# Nanobody mutations against a bacterial DUF2283 domain-containing protein

The target is a bacterial DUF2283 domain-containing protein: MKVKYFAETDTLLIEFRDAPVAETRDLDENTVLDLDAQGNICSITVEHASTRTGSPEFSYEQIAA

The starting nanobody, numbered sequentially along its chain, is: QWQLVESGGGLVQAGGSLRLSCTASGRMSDIYYVGWYRQTAGNEREWVAYIFSGGTIIYADSVKGRFTISRDNAKNTVYLQMNSLKPEDTAVYYCAALGLYRSSSGSLVVEYSWGQGTPVTVSS

Modelled complex:
Amino acid sequence: MKVKYFAETDTLLIEFRDAPVAETRDLDENTVLDLDAQGNICSITVEHASTRTGSPEFSYEQIAA
Amino acid sequence: QWQLVESGGGLVQAGGSLRLSCTASGRMSDIYYVGWYRQTAGNEREWVAYIFSGGTIIYADSVKGRFTISRDNAKNTVYLQMNSLKPEDTAVYYCAALGLYRSSSGSLVVEYSWGQGTPVTVSS
């Protein structure tokens, strides 16, 4: 799992696997899923990520499974 | 750090039902999504169902109409109601959760955690 934060757009990208994306689905106005042909989550894109957790400051920690 | 604990697995006859539970030690409000997966020996884990914080639910085609995922925030628990079980549903069932929250130091935490699994056997 790779986690990327893009400060210019306040976008958090969580990449679970490097697989061909078969479907992109809008979960809500701030969340996009990329799914493979079997429906596995390839990645999650979260817009307005800093405000979703209630703070404008950002540093991030990844805790791997 | 929070942990996930699955329960509710067991042995059931084909056509029967089981309800699995996935209980989180942390706050469910910090969870972005919960997924149920299953795994048979020698194979990769296969997704079964997702439930997202906004209430969106997605099922694998193999379980649509038979399985229902639901969430009880007061109990910090996500359920998988499995009806009309088939022998091919035999697997170890895992829950996984993506957490997105603030630590005590103010850092944004992205946490992806797995439970230890609960075995389900469906006899013919």

All structures and binding effects described here are computed, and none has been tested by experiment.

## Tyr112Val

If the binder undergoes Tyr112Val, its complex is predicted to form less readily. Tyr112, in CDR3, lies against target Met1 and Phe16 and pairs its backbone with target Ile63. The mutant has no reliable pose, perhaps because valine is too short to cover that patch, and is set aside.

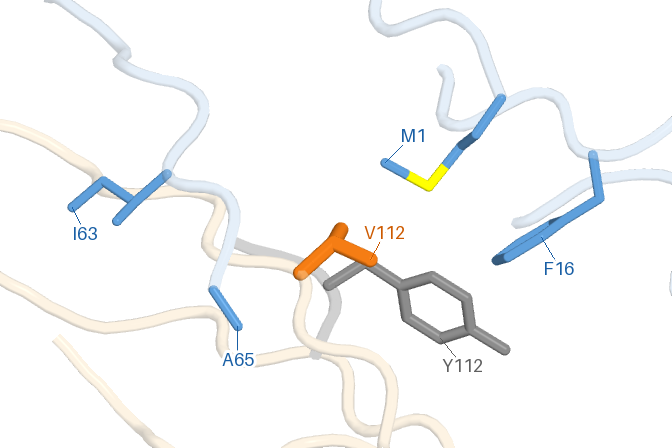
Tyr112Val beside target Met1, Phe16 and Ile63, with the old side chain gray, the new one orange and target residues blue. Here and below, any dashes link polar atoms that lie close in one sampled model; the text goes by what most predictions agree on, which may be fewer bonds.

## Phe52Lys and Tyr112Phe

Carrying Phe52Lys and Tyr112Phe, the binder is expected to attach less firmly. Phe52, in CDR2, meets target Leu27, Leu33 and Ile41, unpromising company for a charged lysine. Position 112 loses only a hydroxyl, but the pose is uncertain and the two effects cannot be separated. Neither mutation is kept.

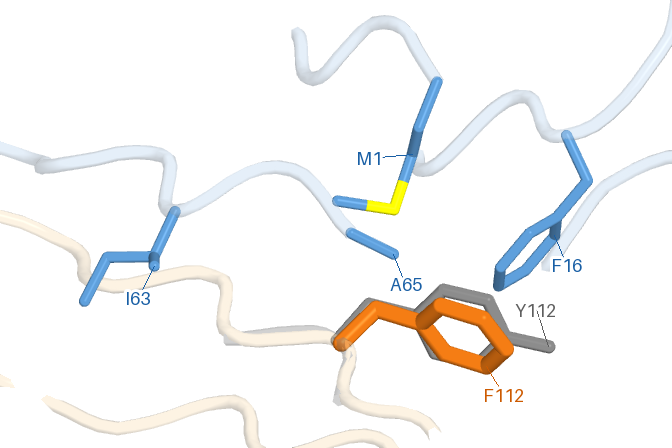
Tyr112Phe, superimposed on the earlier pose, near target Met1, Phe16 and Ile63.

## Tyr32Trp, Ile58Leu and Ser107Arg

The Tyr32Trp, Ile58Leu and Ser107Arg mutant looks like an improvement in the model and becomes the parent sequence. In CDR1, Trp32 gives up a hydrogen bond to target Thr31 but adds contact with target Val46. Leu58 still touches target Arg25, while position 107 trades a hydrogen bond to target Ser59 for one to the backbone of target Tyr60. No single mutation can take the credit.

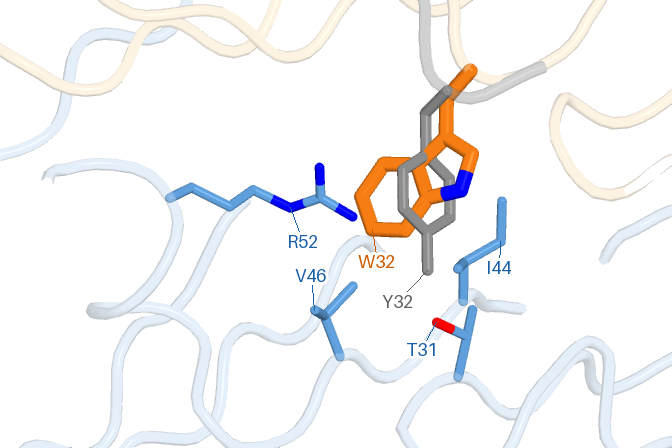
Tyr32Trp among target Thr31, Ile44, Val46 and Arg52.

## Leu98Tyr and Ser113Trp

What Leu98Tyr and Ser113Trp do to predicted binding is weaken it greatly. In CDR3, Leu98 rests on target Phe16 and Ser113 only grazes target Ala65. Both replacements add bulk that may not fit. No dependable pose emerges, and the pair is dropped.

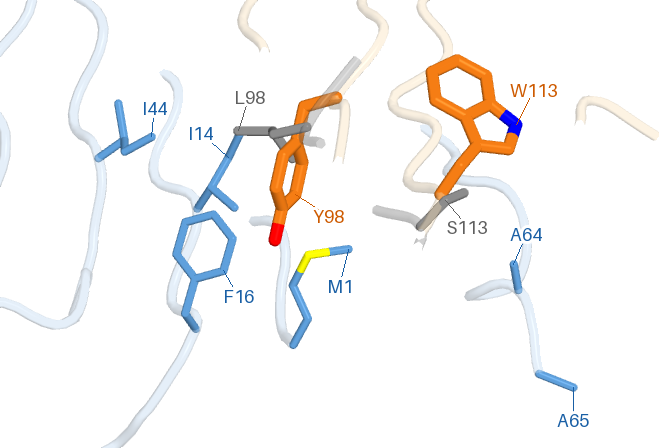
Leu98Tyr and Ser113Trp with target Ile14, Phe16, Ala64 and Ala65.

## Glu111Asp

The modeled interaction of the Glu111Asp mutant keeps about the strength of the parent sequence. Glu111 leans on target Ile63, whereas the shorter aspartate finds no lasting partner, so that contact seems to contribute little. Glutamate stays.

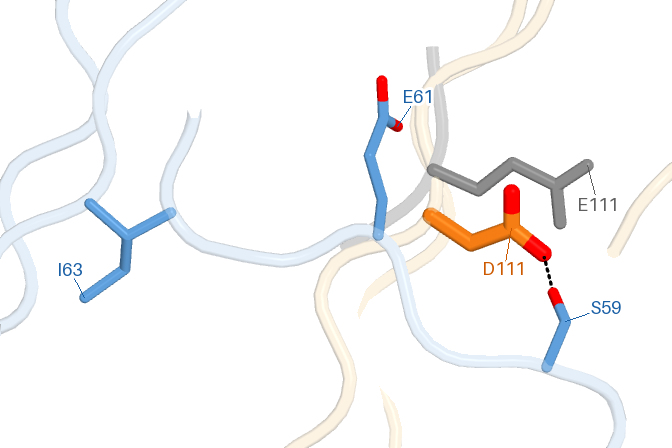
Glu111Asp near target Ser59, Glu61 and Ile63.

## Arg107Tyr

Arg107Tyr is predicted to be a wash. The hydrogen bond to the backbone of target Tyr60 gives way to packing against target Ser59, apparently an even exchange. The parent sequence retains arginine.

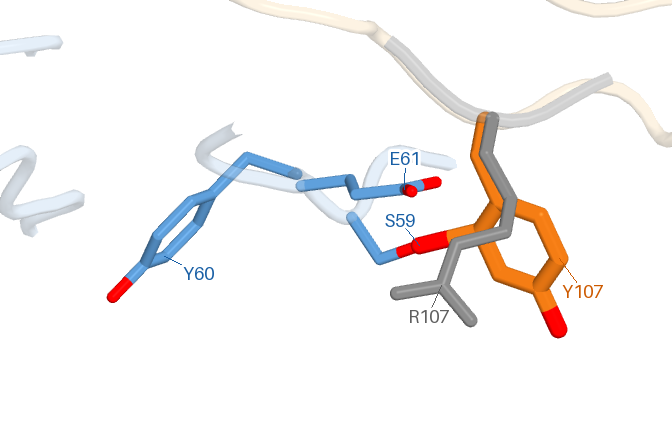
Arg107Tyr alongside target Ser59, Tyr60 and Glu61.

## Phe52Trp

If the binder undergoes Phe52Trp, the complex is expected to form less readily. Tryptophan is aromatic too, yet the mutant cannot be placed with confidence. The hydrophobic patch of target Leu27, Leu33 and Ile41 probably accommodates a phenyl ring better than a larger indole. Phe52 remains.

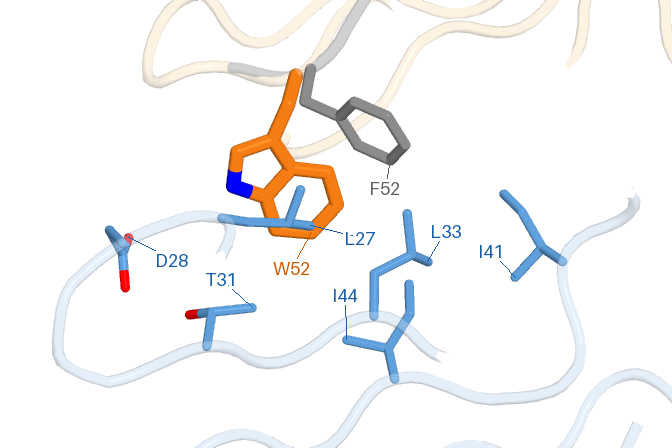
Phe52Trp facing target Leu27, Leu33 and Ile41.

## Leu58Asp and Leu108Tyr

Carrying Leu58Asp and Leu108Tyr, the binder is predicted to attach far less firmly. Leu58 touches target Arg25, and Leu108 sits against target Thr53 and Phe58. Aspartate could in principle pair with the arginine, but no reliable pose supports this. Lost nonpolar contact or crowding by tyrosine may be responsible, and both mutations are discarded.

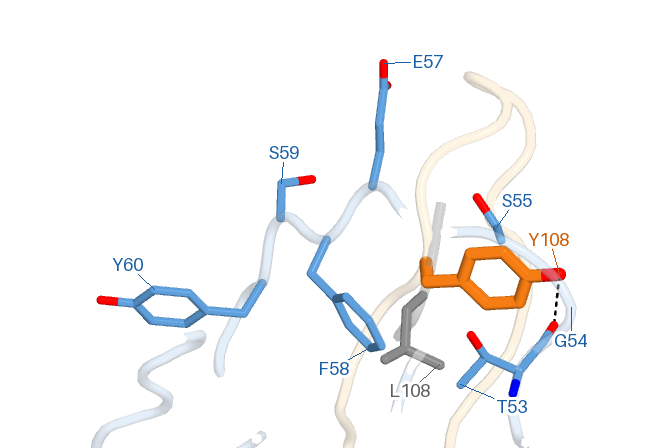
Leu108Tyr near target Thr53, Phe58 and Ser59.

## Leu58Asp and Tyr112Pro

The Leu58Asp and Tyr112Pro mutant looks like a large step backward in the model, with no settled pose, and is dropped. Tyr112 makes backbone hydrogen bonds with target Ile63 and Ala65. Proline lacks both an amide hydrogen and an aromatic ring, so it plausibly disrupts strand pairing and packing together, although Asp58 may share the blame.

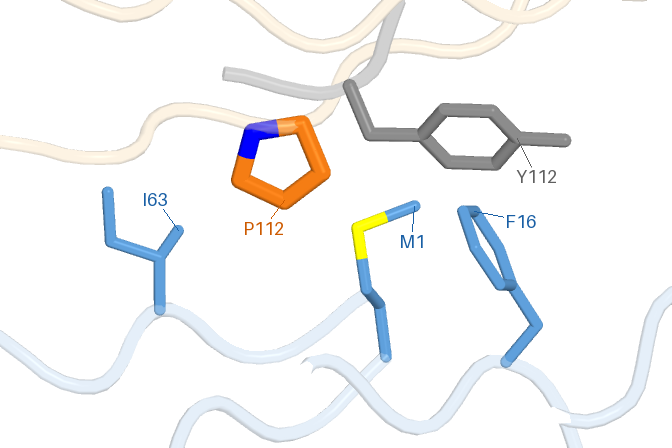
Tyr112Pro beside target Met1, Phe16 and Ile63.

## Leu98Tyr

What Leu98Tyr alone does to computed binding is weaken it sharply, so the earlier loss does not require Ser113Trp. The pose is again uncertain. The space beside target Phe16 appears to suit leucine, which is retained, better than a long ring with a polar tip.

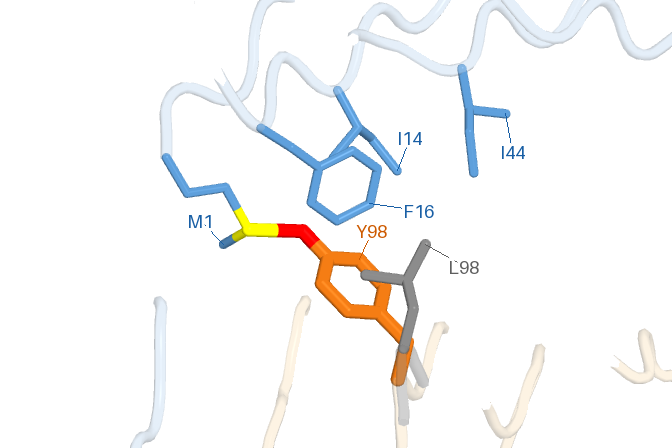
Leu98Tyr among target Met1, Ile14, Phe16 and Ile44.

## Gly106Asp

The Gly106Asp mutant roughly matches the predicted binding strength of the parent sequence. Gly106 has no consistent partner, and aspartate only brushes target Thr53 and Ser55, suggesting a peripheral position. The mutation is not carried forward.

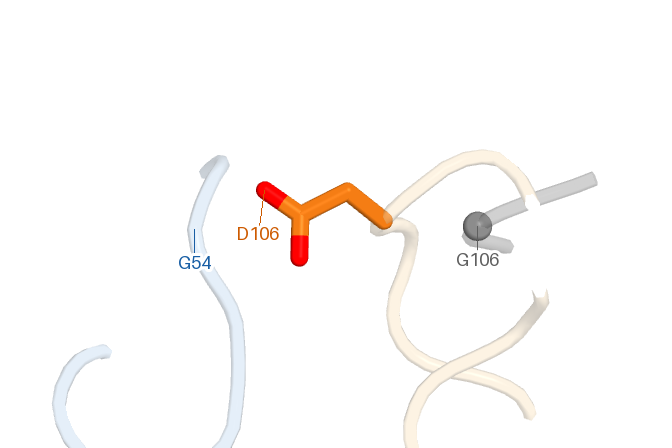
Gly106Asp near target Gly54.

## Leu108Ser

Leu108Ser is a predicted improvement and enters the parent sequence. Serine still touches target Thr53 and Phe58, and adds hydrogen bonds to Thr53 and the backbone of target Ser55. Its backbone partners shift from target Ser59 and Glu61 to Glu57 and Ser59.

Nearby, binder Gly106 gains a backbone hydrogen bond to target Ser55, and binder Val109 and Val110 reach target Glu61 and Leu12, respectively. A small hydroxyl side chain seems to satisfy this polar site while letting CDR3 pair with the target strand in a different register.

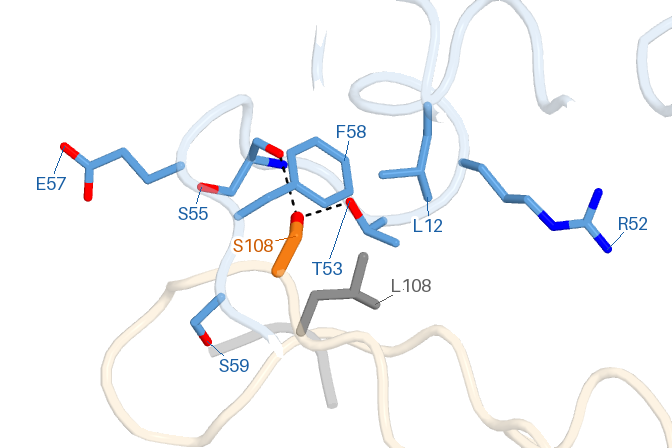
Leu108Ser with target Thr53, Ser55, Glu57, Phe58 and Ser59.

## Ser108Leu and Val109Ala

If the binder undergoes Ser108Leu and Val109Ala, its complex is predicted to form less readily. Leucine forfeits serine's side-chain hydrogen bonds and restores the earlier register, while alanine scarcely reaches target Glu61. This agrees with a preference for Ser108, though the alanine may also contribute. The parent sequence stands.

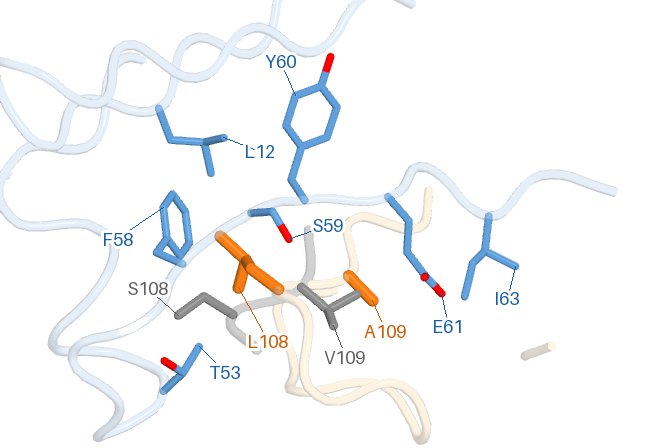
Ser108Leu and Val109Ala along target Thr53, Phe58, Tyr60 and Glu61.

## Thr56Leu and Arg107Lys

Carrying Thr56Leu and Arg107Lys, the binder is expected to attach more firmly, and both mutations are kept. In CDR2, Leu56 spans target Arg25 and Leu27, where threonine reaches only Leu27. Arg107 by now only skims the target, whereas Lys107 forms a salt bridge with target Glu57. Either change could account for the gain.

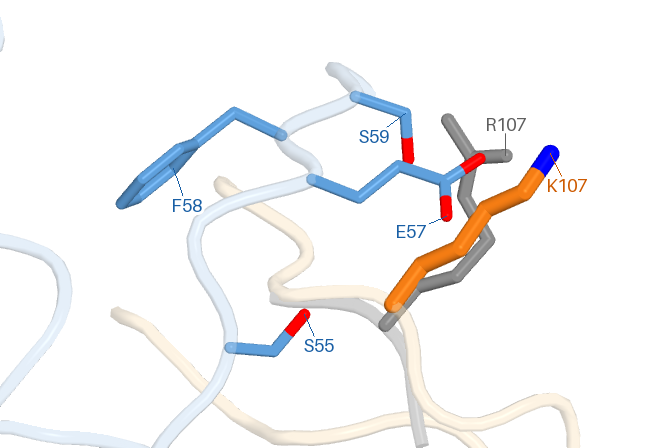
Arg107Lys near target Ser55, Glu57 and Ser59.

## Leu56Val

The Leu56Val mutant looks like a step backward in the model. Valine keeps contact with target Leu27 but, like the similarly shaped threonine, misses target Arg25. Binder Phe52 also parts from target Ile41. Leucine's extra reach appears useful, and it stays.

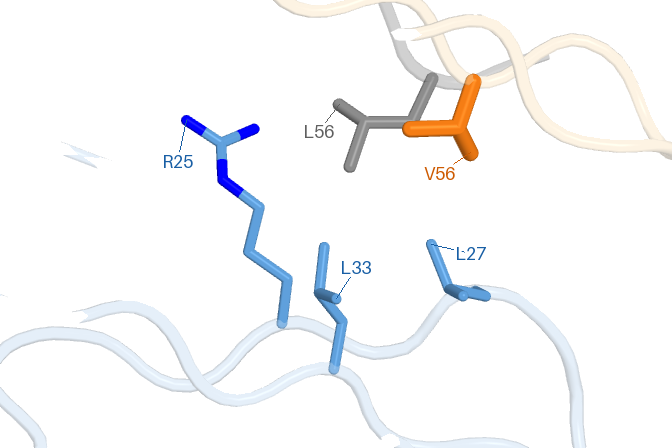
Leu56Val facing target Arg25, Leu27 and Leu33.

## Arg102Gly

What Arg102Gly does to predicted binding is weaken it. Arg102, in CDR3, lies against target Thr53 and hydrogen-bonds to its backbone. Glycine preserves only a glancing contact and may also loosen the loop, so arginine is retained.

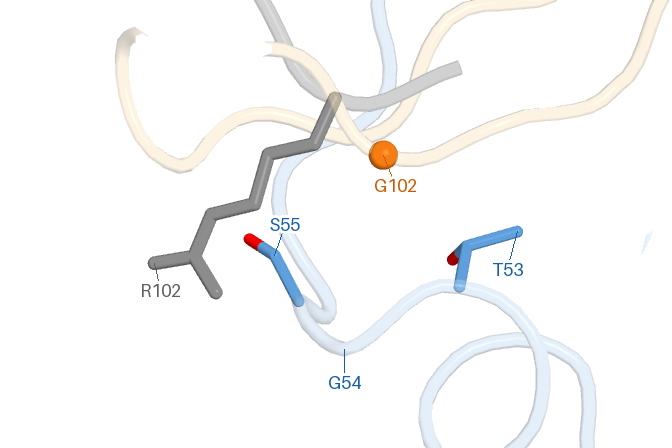
Arg102Gly beside target Thr53, Gly54 and Ser55.

## Ser108Lys

The modeled interaction of the Ser108Lys mutant loses much strength against the parent sequence, which is unchanged. Lysine touches only target Thr53, and all of serine's hydrogen bonds vanish, including the backbone pairing. Binder Leu100 also loses target Arg52 and Phe58. A long, charged side chain probably cannot fit without displacing the loop.

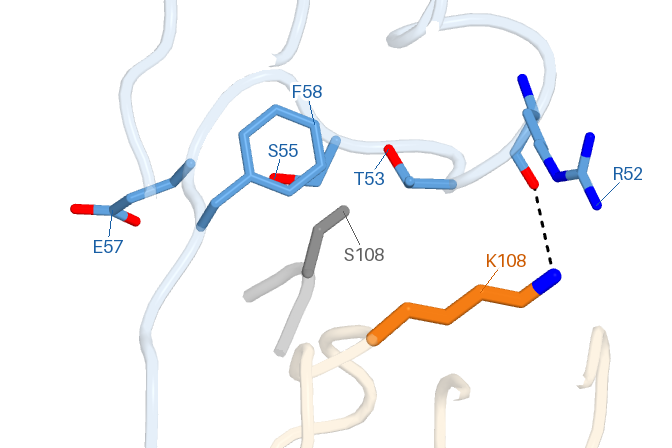
Ser108Lys among target Thr53, Ser55, Glu57 and Phe58.

## Leu56Ser and Ser108Leu

Leu56Ser with Ser108Leu is predicted to be a severe impairment and is not kept. Ser56 falls short of target Arg25, Leu108 again loses the hydrogen bonds to target Thr53 and Ser55, and the binder shifts on the target. Weakening CDR2 and CDR3 contacts at once may explain the size of the loss.

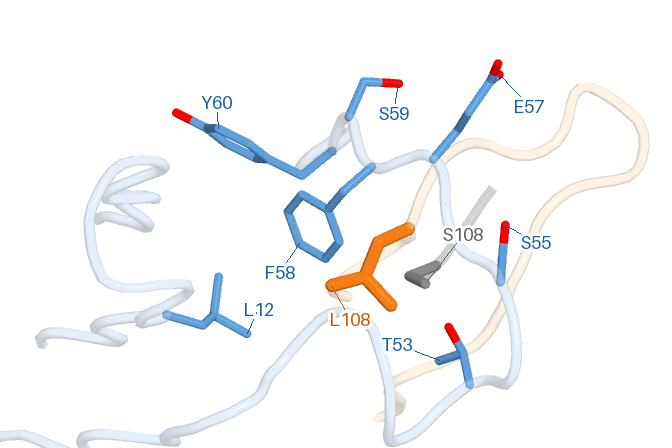
Ser108Leu near target Thr53, Ser55, Phe58 and Tyr60.

## Trp32Ile

If the binder undergoes Trp32Ile, its complex is predicted to form more readily, and the mutation is adopted. In the parent sequence, Trp32 now contacts target Leu12, Ile14 and Val46. Isoleucine instead touches target Ile44, while binder Leu100 takes over target Leu12 and Val46. The smaller residue may let CDR1 and CDR3 share this surface better, though other contacts are lost and the explanation is incomplete.

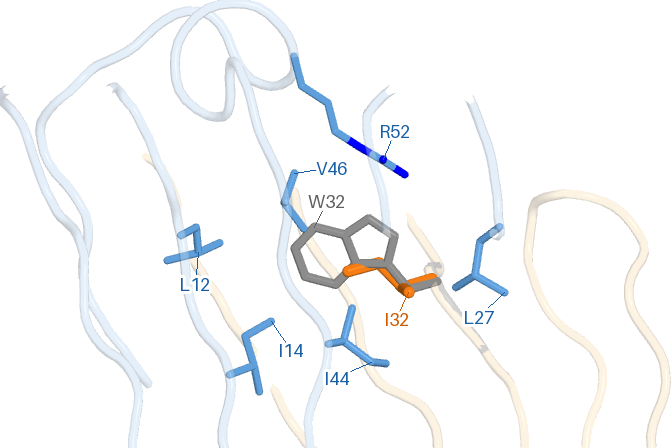
Trp32Ile among target Leu12, Ile14, Ile44 and Val46.

## The resulting nanobody

The best design carries Tyr32Ile, Thr56Leu, Ile58Leu, Ser107Lys and Leu108Ser relative to the start. It ranks far above that sequence in the predictions, and its interface is modeled with confidence.

Its sequence is: QWQLVESGGGLVQAGGSLRLSCTASGRMSDIIYVGWYRQTAGNEREWVAYIFSGGLILYADSVKGRFTISRDNAKNTVYLQMNSLKPEDTAVYYCAALGLYRSSSGKSVVEYSWGQGTPVTVSS

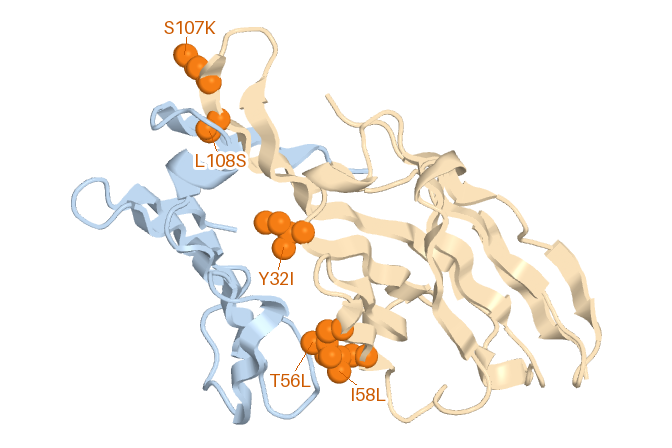
The final complex, with the target pale blue, the binder pale orange and side chains that differ from the start as orange spheres.

## What the target wants from a binder

The predictions favor a CDR3 that pairs with the target strand from Glu57 to Ile63, using the backbones of binder Ser108, Val110 and Tyr112 and continuing into framework Trp114. Binder position 108 does best with a small hydrogen-bonding serine, less well with leucine and poorly with lysine. Tyrosine at 112 and leucine at 98 cover target Phe16, while arginine at 102 reaches target Thr53.

Elsewhere on the binder, the models favor hydrophobic side chains of matched size: isoleucine at 32, phenylalanine at 52 and leucine at 56. Positions 106, 107 and 111 appear more tolerant, and the Lys107 salt bridge does not persist in the final model.

The changes to avoid are added bulk at binder positions 52 and 98, shortened side chains at 56, 102 and 112, and probably anything that interrupts backbone pairing. Aspartate at 58 is suspect, although it is never tested alone.